Interviewer: What is the target?

Designer: An AAA family ATPase from Lactococcus lactis, possibly just one domain of it. Every structure, contact and binding effect we discuss is predicted by computation, not measured.

Interviewer: The binder is a nanobody, and both chains are numbered sequentially.

Target: MAATIIKDGVTMIKDGVRIVIYGESFIDKSMTAQALSLATGIPYIPKPSEQRLLQSLFSKNEPKGLSFFELASLELKKMEERIQKETIFYKEGANFISDGSVLSEWMLAISYMNLDANTKSYKPKYLLRQLLNISDKKSSDLYLQAYGQVAKLHAKEWYSHVIELQEEQKEGLSAELKISLRGAFQNIGLEPINIIGNEIEKIDKIIQLLNLPQILSSKEALQQAKS

Starting binder: QVQLAETGGGLVQPGGARTLSCAASESVSSMEGIGWYRQAPGKPRELVAEIFKNGKIIYGDSLKGRFTISRDNAANTVNLQMNNLAPEDTALYYCNAYKQTRNSIYSYWGQGTQVTVSS

The predicted pose of the binder on its target:
Amino acid sequence: MAATIIKDGVTMIKDGVRIVIYGESFIDKSMTAQALSLATGIPYIPKPSEQRLLQSLFSKNEPKGLSFFELASLELKKMEERIQKETIFYKEGANFISDGSVLSEWMLAISYMNLDANTKSYKPKYLLRQLLNISDKKSSDLYLQAYGQVAKLHAKEWYSHVIELQEEQKEGLSAELKISLRGAFQNIGLEPINIIGNEIEKIDKIIQLLNLPQILSSKEALQQAKS
Amino acid sequence: QVQLAETGGGLVQPGGARTLSCAASESVSSMEGIGWYRQAPGKPRELVAEIFKNGKIIYGDSLKGRFTISRDNAANTVNLQMNNLAPEDTALYYCNAYKQTRNSIYSYWGQGTQVTVSS
């Protein structure tokens, strides 16, 4: 977390602004993150392409039929790519806006791996407990817990602000998953800022609450992100 | 812990006016943002108006200039003046504030006050 130093009446911020955007449907989240980047001039870090990784790792177009360990490998590769890109900016002391995060994407993957095939719903039974270092019950739980430790450490050290976008549509994250995600960030000291509003309002509110620079109006930024 | 209390709700005739008031347990001028949201039955909560620490105001798209937000530092309230009310303005109106505490910005909500515009 950034420390504030006051010297000769001047407030100084030691670290850059490293923002995570999560929540909403995946498309709306990416649109908001891209538009915020365009509006502020802060670099955008895209989510890793699952389609490209599926092709590269398994010669497949979708994750159906992958074993637990194949799915875990996919998620490990996604984590690696995200950490690599974020580290470049972090080392330079630069700002960034990350589309998702290592922690939130890991928790979504855990929920998918625990999905009962017949319910078609996410059941985050172990999400918070796994992030709180509960003891393992199976080899797969050990593997997921180890991933969680890396994700927690990275999120705690790399991110300065976490934005939780409020879903207006039915197809967002389940209430239980939202609570678990919020709790996971809170547990590592990153309080999510819940943002409610339409597309333009969300961008405007983030800029105002975080006192970000603005080089393009939120309306213009959103138009460019859509094109 | 910031406590927010809304007052001013009730039944209003179409075309009427009403002022909602949000009293805060801490200084309203210290909030990163403070404002009003509303939720009609069966609809998602939406922004009505928010005033930020630097004085900038954001109004929701659906208001068409009928609503005005103001901050009264002496009374320690944030007020929403609503004019030319219509049935579609019927909703539960909530006060919301964002407060920075050391390393984090926390969000706080009031219990809400009902505004009902008779048809």
């Amino acid at each position: 977390m950034a420390a504030t130093i006051i010297k000769d009446g001047v407030t100084m911020i030691k670290d850059g602004v490293r923002i995570v955007i999560y929540g909403e449907s995946f498309i709306d989240k990416s649109m908001t993150a891209q538009a915020l980047s365009l509006a502020t001039g802060i670099p955008y870090i895209p989510k890793p392409s699952e389609q490209r990784l599926l092709q590269s790792l398994f010669s497949k177009n979708e994750p159906k039929g992958l074993s637990f360990f194949e799915l875990a490998s996919l998620e490990l590769k996604k984590m690696e790519e995200r950490i690599q890109k974020e580290t470049i900016f972090y080392k330079e002391g630069a700002n960034f806006i990350s589309d998702g995060s290592v922690l939130s994407e890991w928790m979504l993957a855990i929920s998918y791996m625990n999905l009962d095939a017949n319910t078609k719903s996410y059941k985050p039974k172990y999400l918070l407990r796994q992030l709180l270092n509960i003891s393992d019950k199976k080899s797969s739980d050990l593997y997921l817990q180890a991933y969680g430790q890396v994700a927690k450490l990275h999120a705690k050290e790399w991110y300065s602000h976490v934005i939780e976008l409020q879903e207006e549509q039915k197809e967002g994250l389940s209430a239980e998953l939202k609570i678990s995600l919020r709790g996971a960030f809170q547990n590592i000291g990153l309080e999510p800022i819940n943002i409610i509003g339409n597309e333009i309002e969300k961008i405007d509110k983030i800029i105002q609450l975080l006192n970000l620079p603005q080089i393009l109006s939120s309306k213009e930024a959103l138009q460019q992100a859509k094109s | 812990q910031v406590q927010l209390a809304e007052t001013g709700g009730g039944l209003v005739q179409p075309g009427g006016a009403r002022t909602l008031s949000c009293a805060a347990s801490e200084s309203v001028s210290s909030m990163e943002g403070i404002g009003w949201y509303r939720q009609a039955p069966g609809k998602p909560r939406e922004l009505v108006a928010e005033i930020f620490k630097n004085g900038k105001i954001i109004y929701g798209d659906s208001l068409k200039g009928r609503f005005t937000i103001s901050r009264d530092n002496a009374a320690n309230t944030v007020n929403l003046q609503m004019n030319n009310l219509a049935p579609e303005d019927t909703a539960l109106y909530y006060c919301n504030a964002y407060k920075q505490t050391r390393n984090s910005i926390y969000s706080y909500w009031g219990q809400g006050t009902q505004v009902t515009v008779s048809s």

Where is the site?

Designer: It covers a target helix bearing E201, D204, K205, Q208 and L209, and a neighbouring stretch including E191, I193 and I196. The binder's CDR2 lies against the helix, CDR3 reaches E191, I193 and L209, and framework residues Y37 and W109 cover I196.

Interviewer: What does the candidate with Y59I do?

Designer: It ranks better and becomes the baseline. The CDR2 tyrosine only grazes target E201, and isoleucine has no lasting contact. Binder D61 also loses a backbone hydrogen bond to E201. These contacts don't explain the gain.

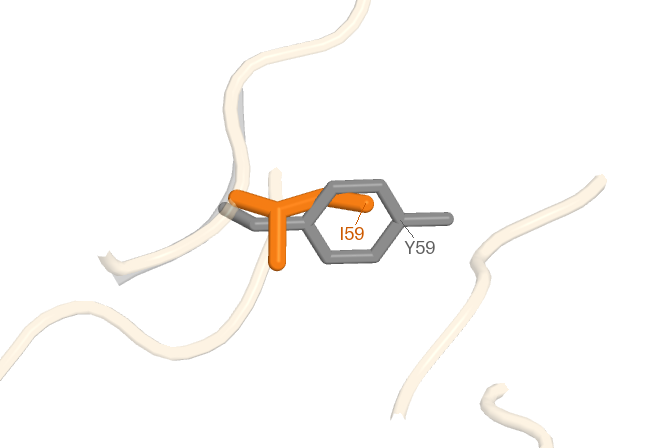
Y59I, with no target residue near enough to draw; close-ups show the old side chain in gray, the new in orange and target residues in blue. These views use one predicted model apiece and draw its polar contacts as dashes; some don't hold up in repeat predictions, and the text doesn't count them.

Interviewer: And G33P, in CDR1?

Designer: Predicted affinity is far lower. Glycine hardly reaches target L209, whereas proline rests against K205 and L209. But binder F52 loses both those residues, and binder N54 loses its hydrogen bond to Q208. Proline seems to crowd out a more useful neighbour.

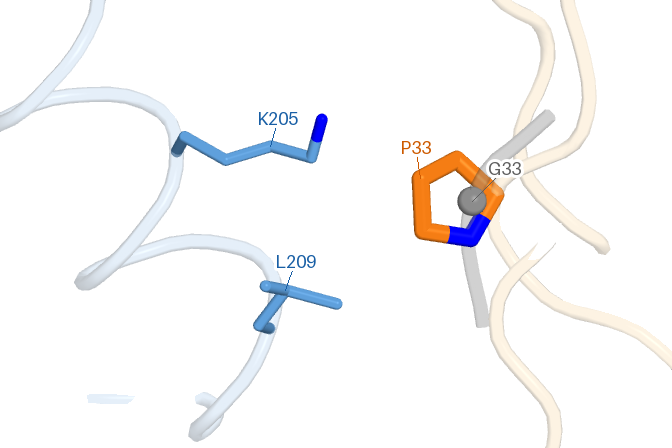
G33P with target K205 and L209.

Interviewer: What about F52S?

Designer: The modelled interface deteriorates sharply. This CDR2 phenylalanine lies across target K205, Q208 and L209. Serine holds none of them, and the binder docks differently. A broad ring probably suits the greasy patch formed by the leucine and the stems of the other side chains.

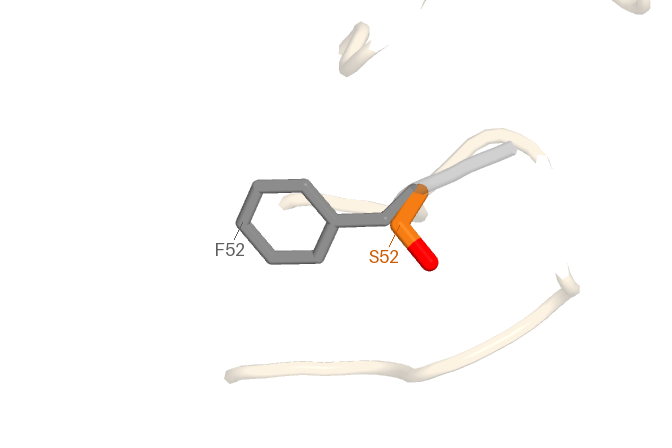
F52S, with the old binder laid onto the new pose and no target residue near enough to draw.

Interviewer: How does I58D fare?

Designer: It ranks worse. Isoleucine, also in CDR2, sits against target D204 and K205. Aspartate instead forms a salt bridge with K226, in another pose. Plausibly, a negative charge is a poor substitute for nonpolar packing beside the acidic D204.

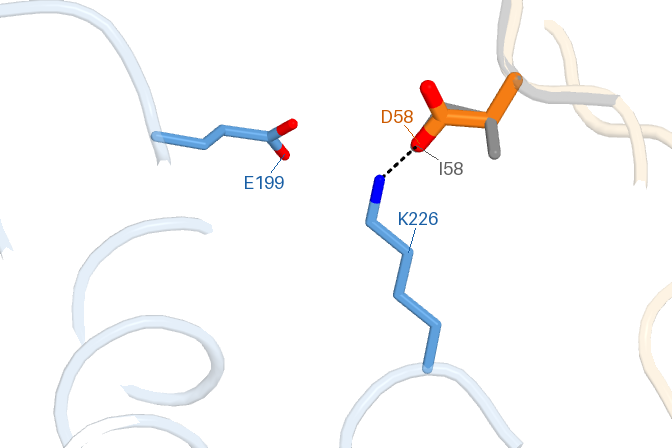
I58D with target E199 and K226, the old binder laid onto the new pose.

Interviewer: Over in CDR3, what happens with I105Q?

Designer: That candidate is far less likely to bind, by the model. Isoleucine meets target I193, one hydrophobic side chain against another. With glutamine the binder has no reliable placement, which suggests this spot needs nonpolar cover.

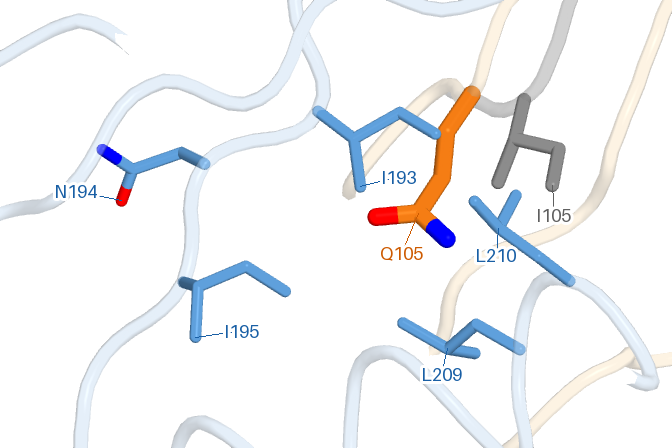
I105Q laid onto the earlier pose, with target I193, N194, I195, L209 and L210.

Interviewer: And Y98H, in the same loop?

Designer: The modelled interface improves, so this is the new baseline. Tyrosine touches target I193 and L209, and hydrogen-bonds to K205 and the N194 backbone. Histidine gives up I193 and N194 but keeps L209 and the K205 bond. It also nestles against K205, as binder E50 now does. A shorter ring may simply fit more comfortably.

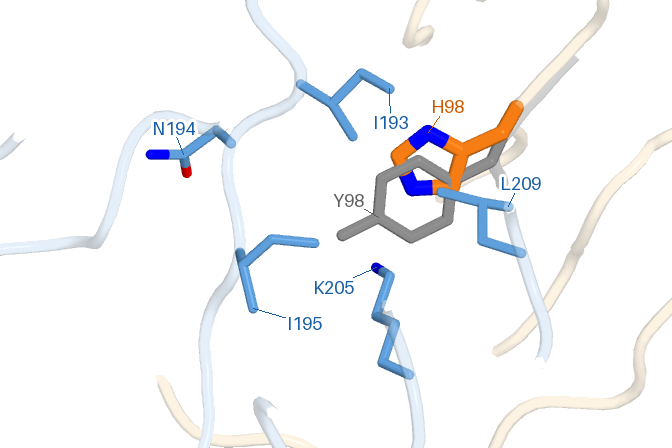
Y98H with target I193, N194, I195, K205 and L209.

Interviewer: What comes of E32V together with S104Q?

Designer: Predicted affinity is higher, and both swaps join the baseline. In CDR1, position 32 just brushes target L209 either way. In CDR3, serine hardly reaches G189 and E191, while the longer glutamine hydrogen-bonds to the backbones of S160 and E191 and leans on L190. That is a tempting explanation, but the swaps come together, so neither gets sole credit.

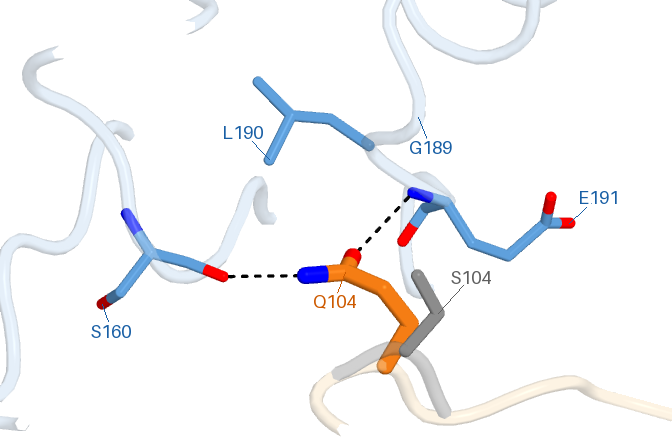
S104Q with target S160, G189, L190 and E191.

Interviewer: Back in CDR2, what does N54R do?

Designer: The ranking is essentially unchanged, so the baseline stays. Asparagine hydrogen-bonds to target Q208, while arginine reaches N211, bonding and packing there. Binder D61 also regains its backbone bond to E201. It looks like an even trade.

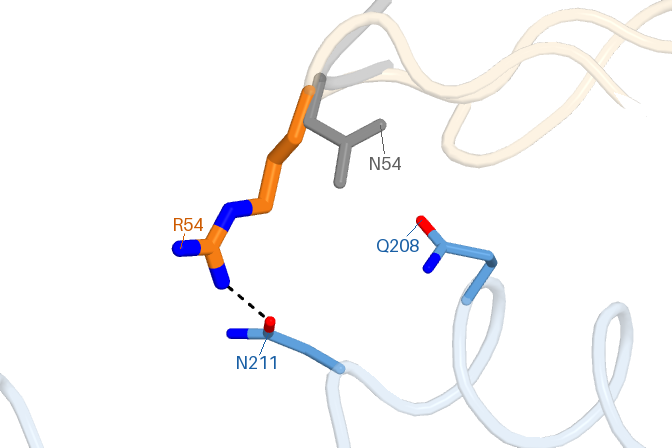
N54R with target Q208 and N211.

Interviewer: How about H98F with N103G?

Designer: Predicted affinity holds about level, and neither is kept. Phenylalanine retains target L209 and picks up I193 but loses K205, against which binder E50 also stops packing. At CDR3 position 103, asparagine skims target S160 and H161, whereas glycine makes a backbone hydrogen bond to H161. The pair alone can't show whether the effects are negligible or cancel.

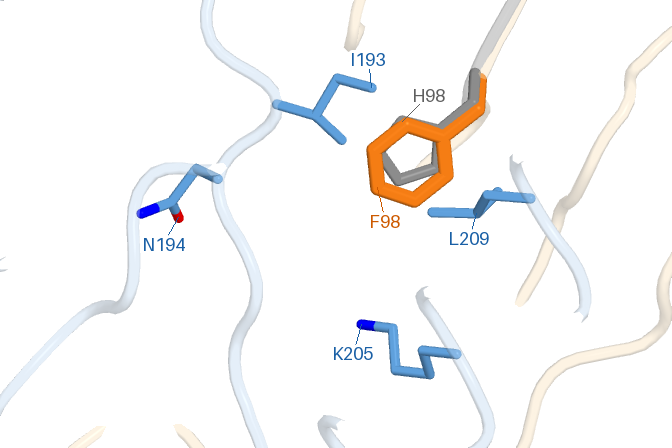
H98F with target I193, N194, K205 and L209.

Interviewer: And H98R?

Designer: It ranks far worse. Histidine's contacts with target K205 and L209 vanish, and the binder moves to a pose where arginine only grazes I27. A long, positive side chain is probably unwelcome beside that lysine.

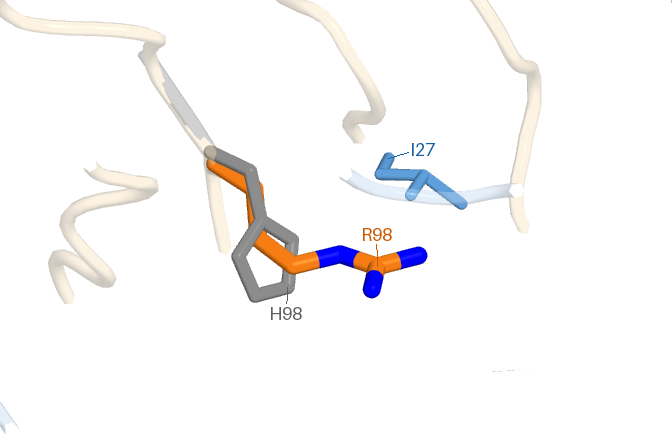
H98R with target I27, the old binder laid onto the new pose.

Interviewer: What does F52I do alongside N103P?

Designer: By the model, the binder is much less likely to bind. Isoleucine keeps target Q208 but loses phenylalanine's K205 and L209. Proline, like asparagine, has only a glancing contact with H161. The lost packing echoes F52S, though proline could also distort CDR3, so blame can't be assigned.

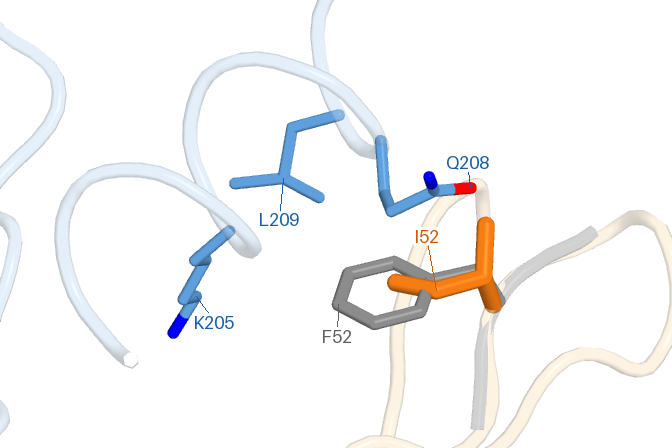
F52I with target K205, Q208 and L209.

Interviewer: What about Q104Y?

Designer: Predicted affinity is lower. Tyrosine keeps target L190, and packs against G189 while bonding to its backbone. Binder D61 recovers its E201 bond too. But glutamine's bonds to the S160 and E191 backbones are gone, so a flexible amide seems to match this backbone better than a bulky ring.

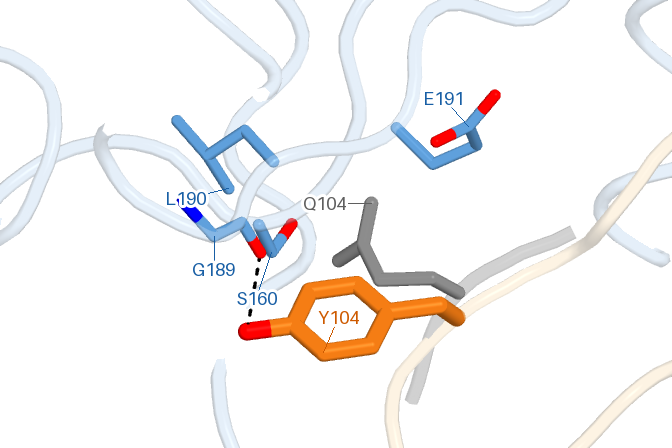
Q104Y with target S160, G189, L190 and E191.

Interviewer: And H98F on its own?

Designer: It ranks about the same, and histidine stays. Again phenylalanine trades target K205 for I193 while keeping L209, and binder E50 stops packing against K205. So this position's hydrogen bond looks dispensable. What histidine and phenylalanine share is a ring without tyrosine's protruding hydroxyl.

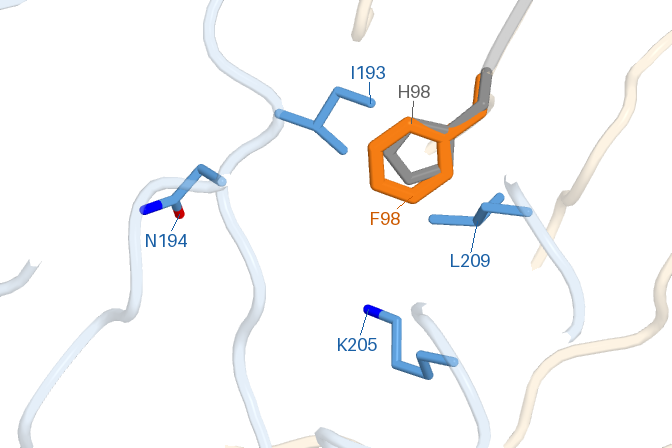
H98F with target I193, N194, K205 and L209.

Interviewer: What does N103H change?

Designer: The modelled interface is much as before, so the swap isn't adopted. Both asparagine and histidine merely skim target S160 and H161, suggesting this side chain contributes little.

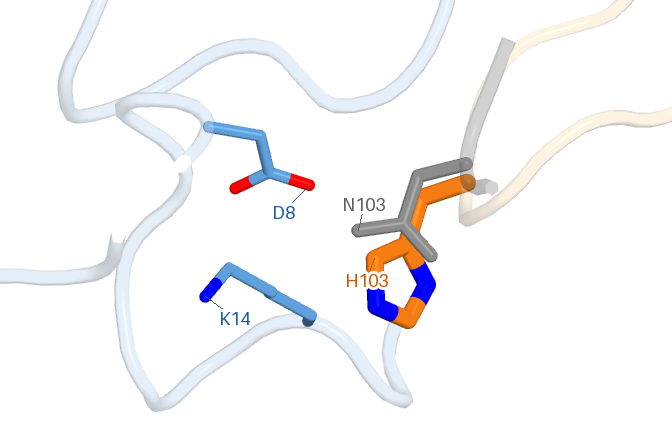
N103H with target D8 and K14.

Interviewer: How does F52N fare?

Designer: Predicted affinity is much lower. Asparagine keeps target Q208 but loses K205 and L209. The pose shifts, and binder N54 loses its bond to Q208. Every smaller replacement here gives up the same patch, which points to a need for the ring's breadth.

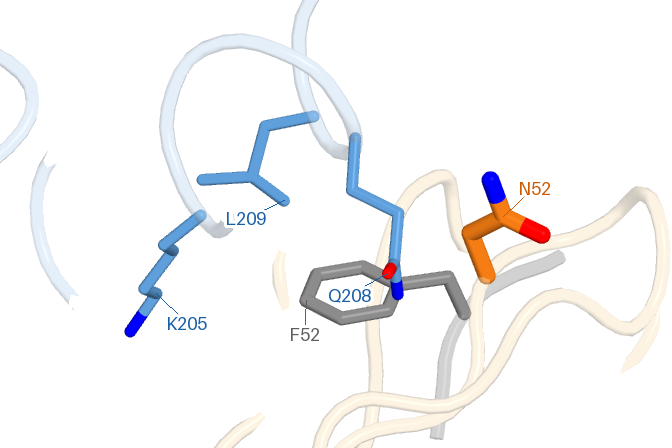
F52N with target K205, Q208 and L209.

Interviewer: And E50R with N103D?

Designer: The candidate ranks far worse. In CDR2, E50 packs against target K205 and forms a salt bridge with it, while N103 is peripheral. After the swaps, no dependable pose emerges. Putting a positive charge against the lysine is the likelier cause, but neither swap is tested alone.

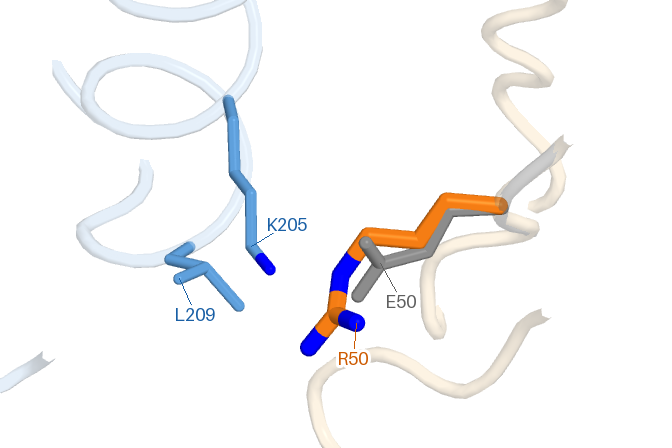
E50R laid onto the earlier pose, with target K205 and L209.

Interviewer: Which design is best overall?

Designer: The baseline carrying E32V, Y59I, Y98H and S104Q. It ranks far better than the start, and its predicted interface is confident.

Final binder: QVQLAETGGGLVQPGGARTLSCAASESVSSMVGIGWYRQAPGKPRELVAEIFKNGKIIIGDSLKGRFTISRDNAANTVNLQMNNLAPEDTALYYCNAHKQTRNQIYSYWGQGTQVTVSS

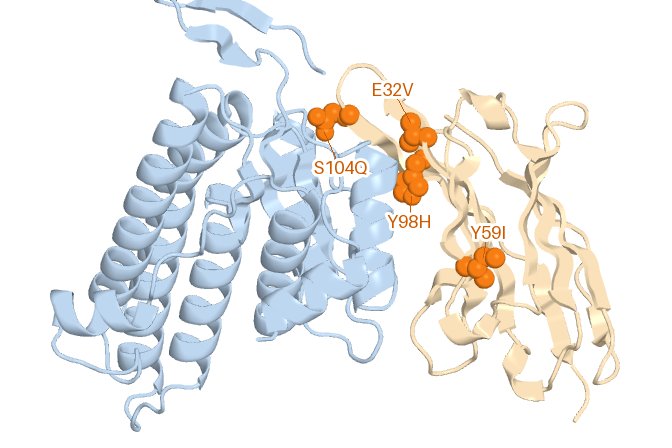
The final complex, with the target pale blue, the binder pale orange and side chains that differ from the start as orange spheres.

Interviewer: So what does this target want from a binder?

Designer: The predictions favor surrounding target K205 and L209 with a broad phenylalanine at binder position 52, a compact ring such as histidine or phenylalanine at 98, and probably a glutamate at 50. They favor nonpolar residues at 58, against D204 and K205, and at 105, against I193. Glutamine at 104 suits the backbone around target S160 and E191. Framework residues Y37 and W109 cover target I196, though they are never varied, and binder positions 54 and 103 tolerate some change.

The predictions argue against shrinking 52, proline at 33, aspartate at 58, glutamine at 105, tyrosine at 104 and arginine near target K205. A new contact is no gain in itself if it displaces one that fits better.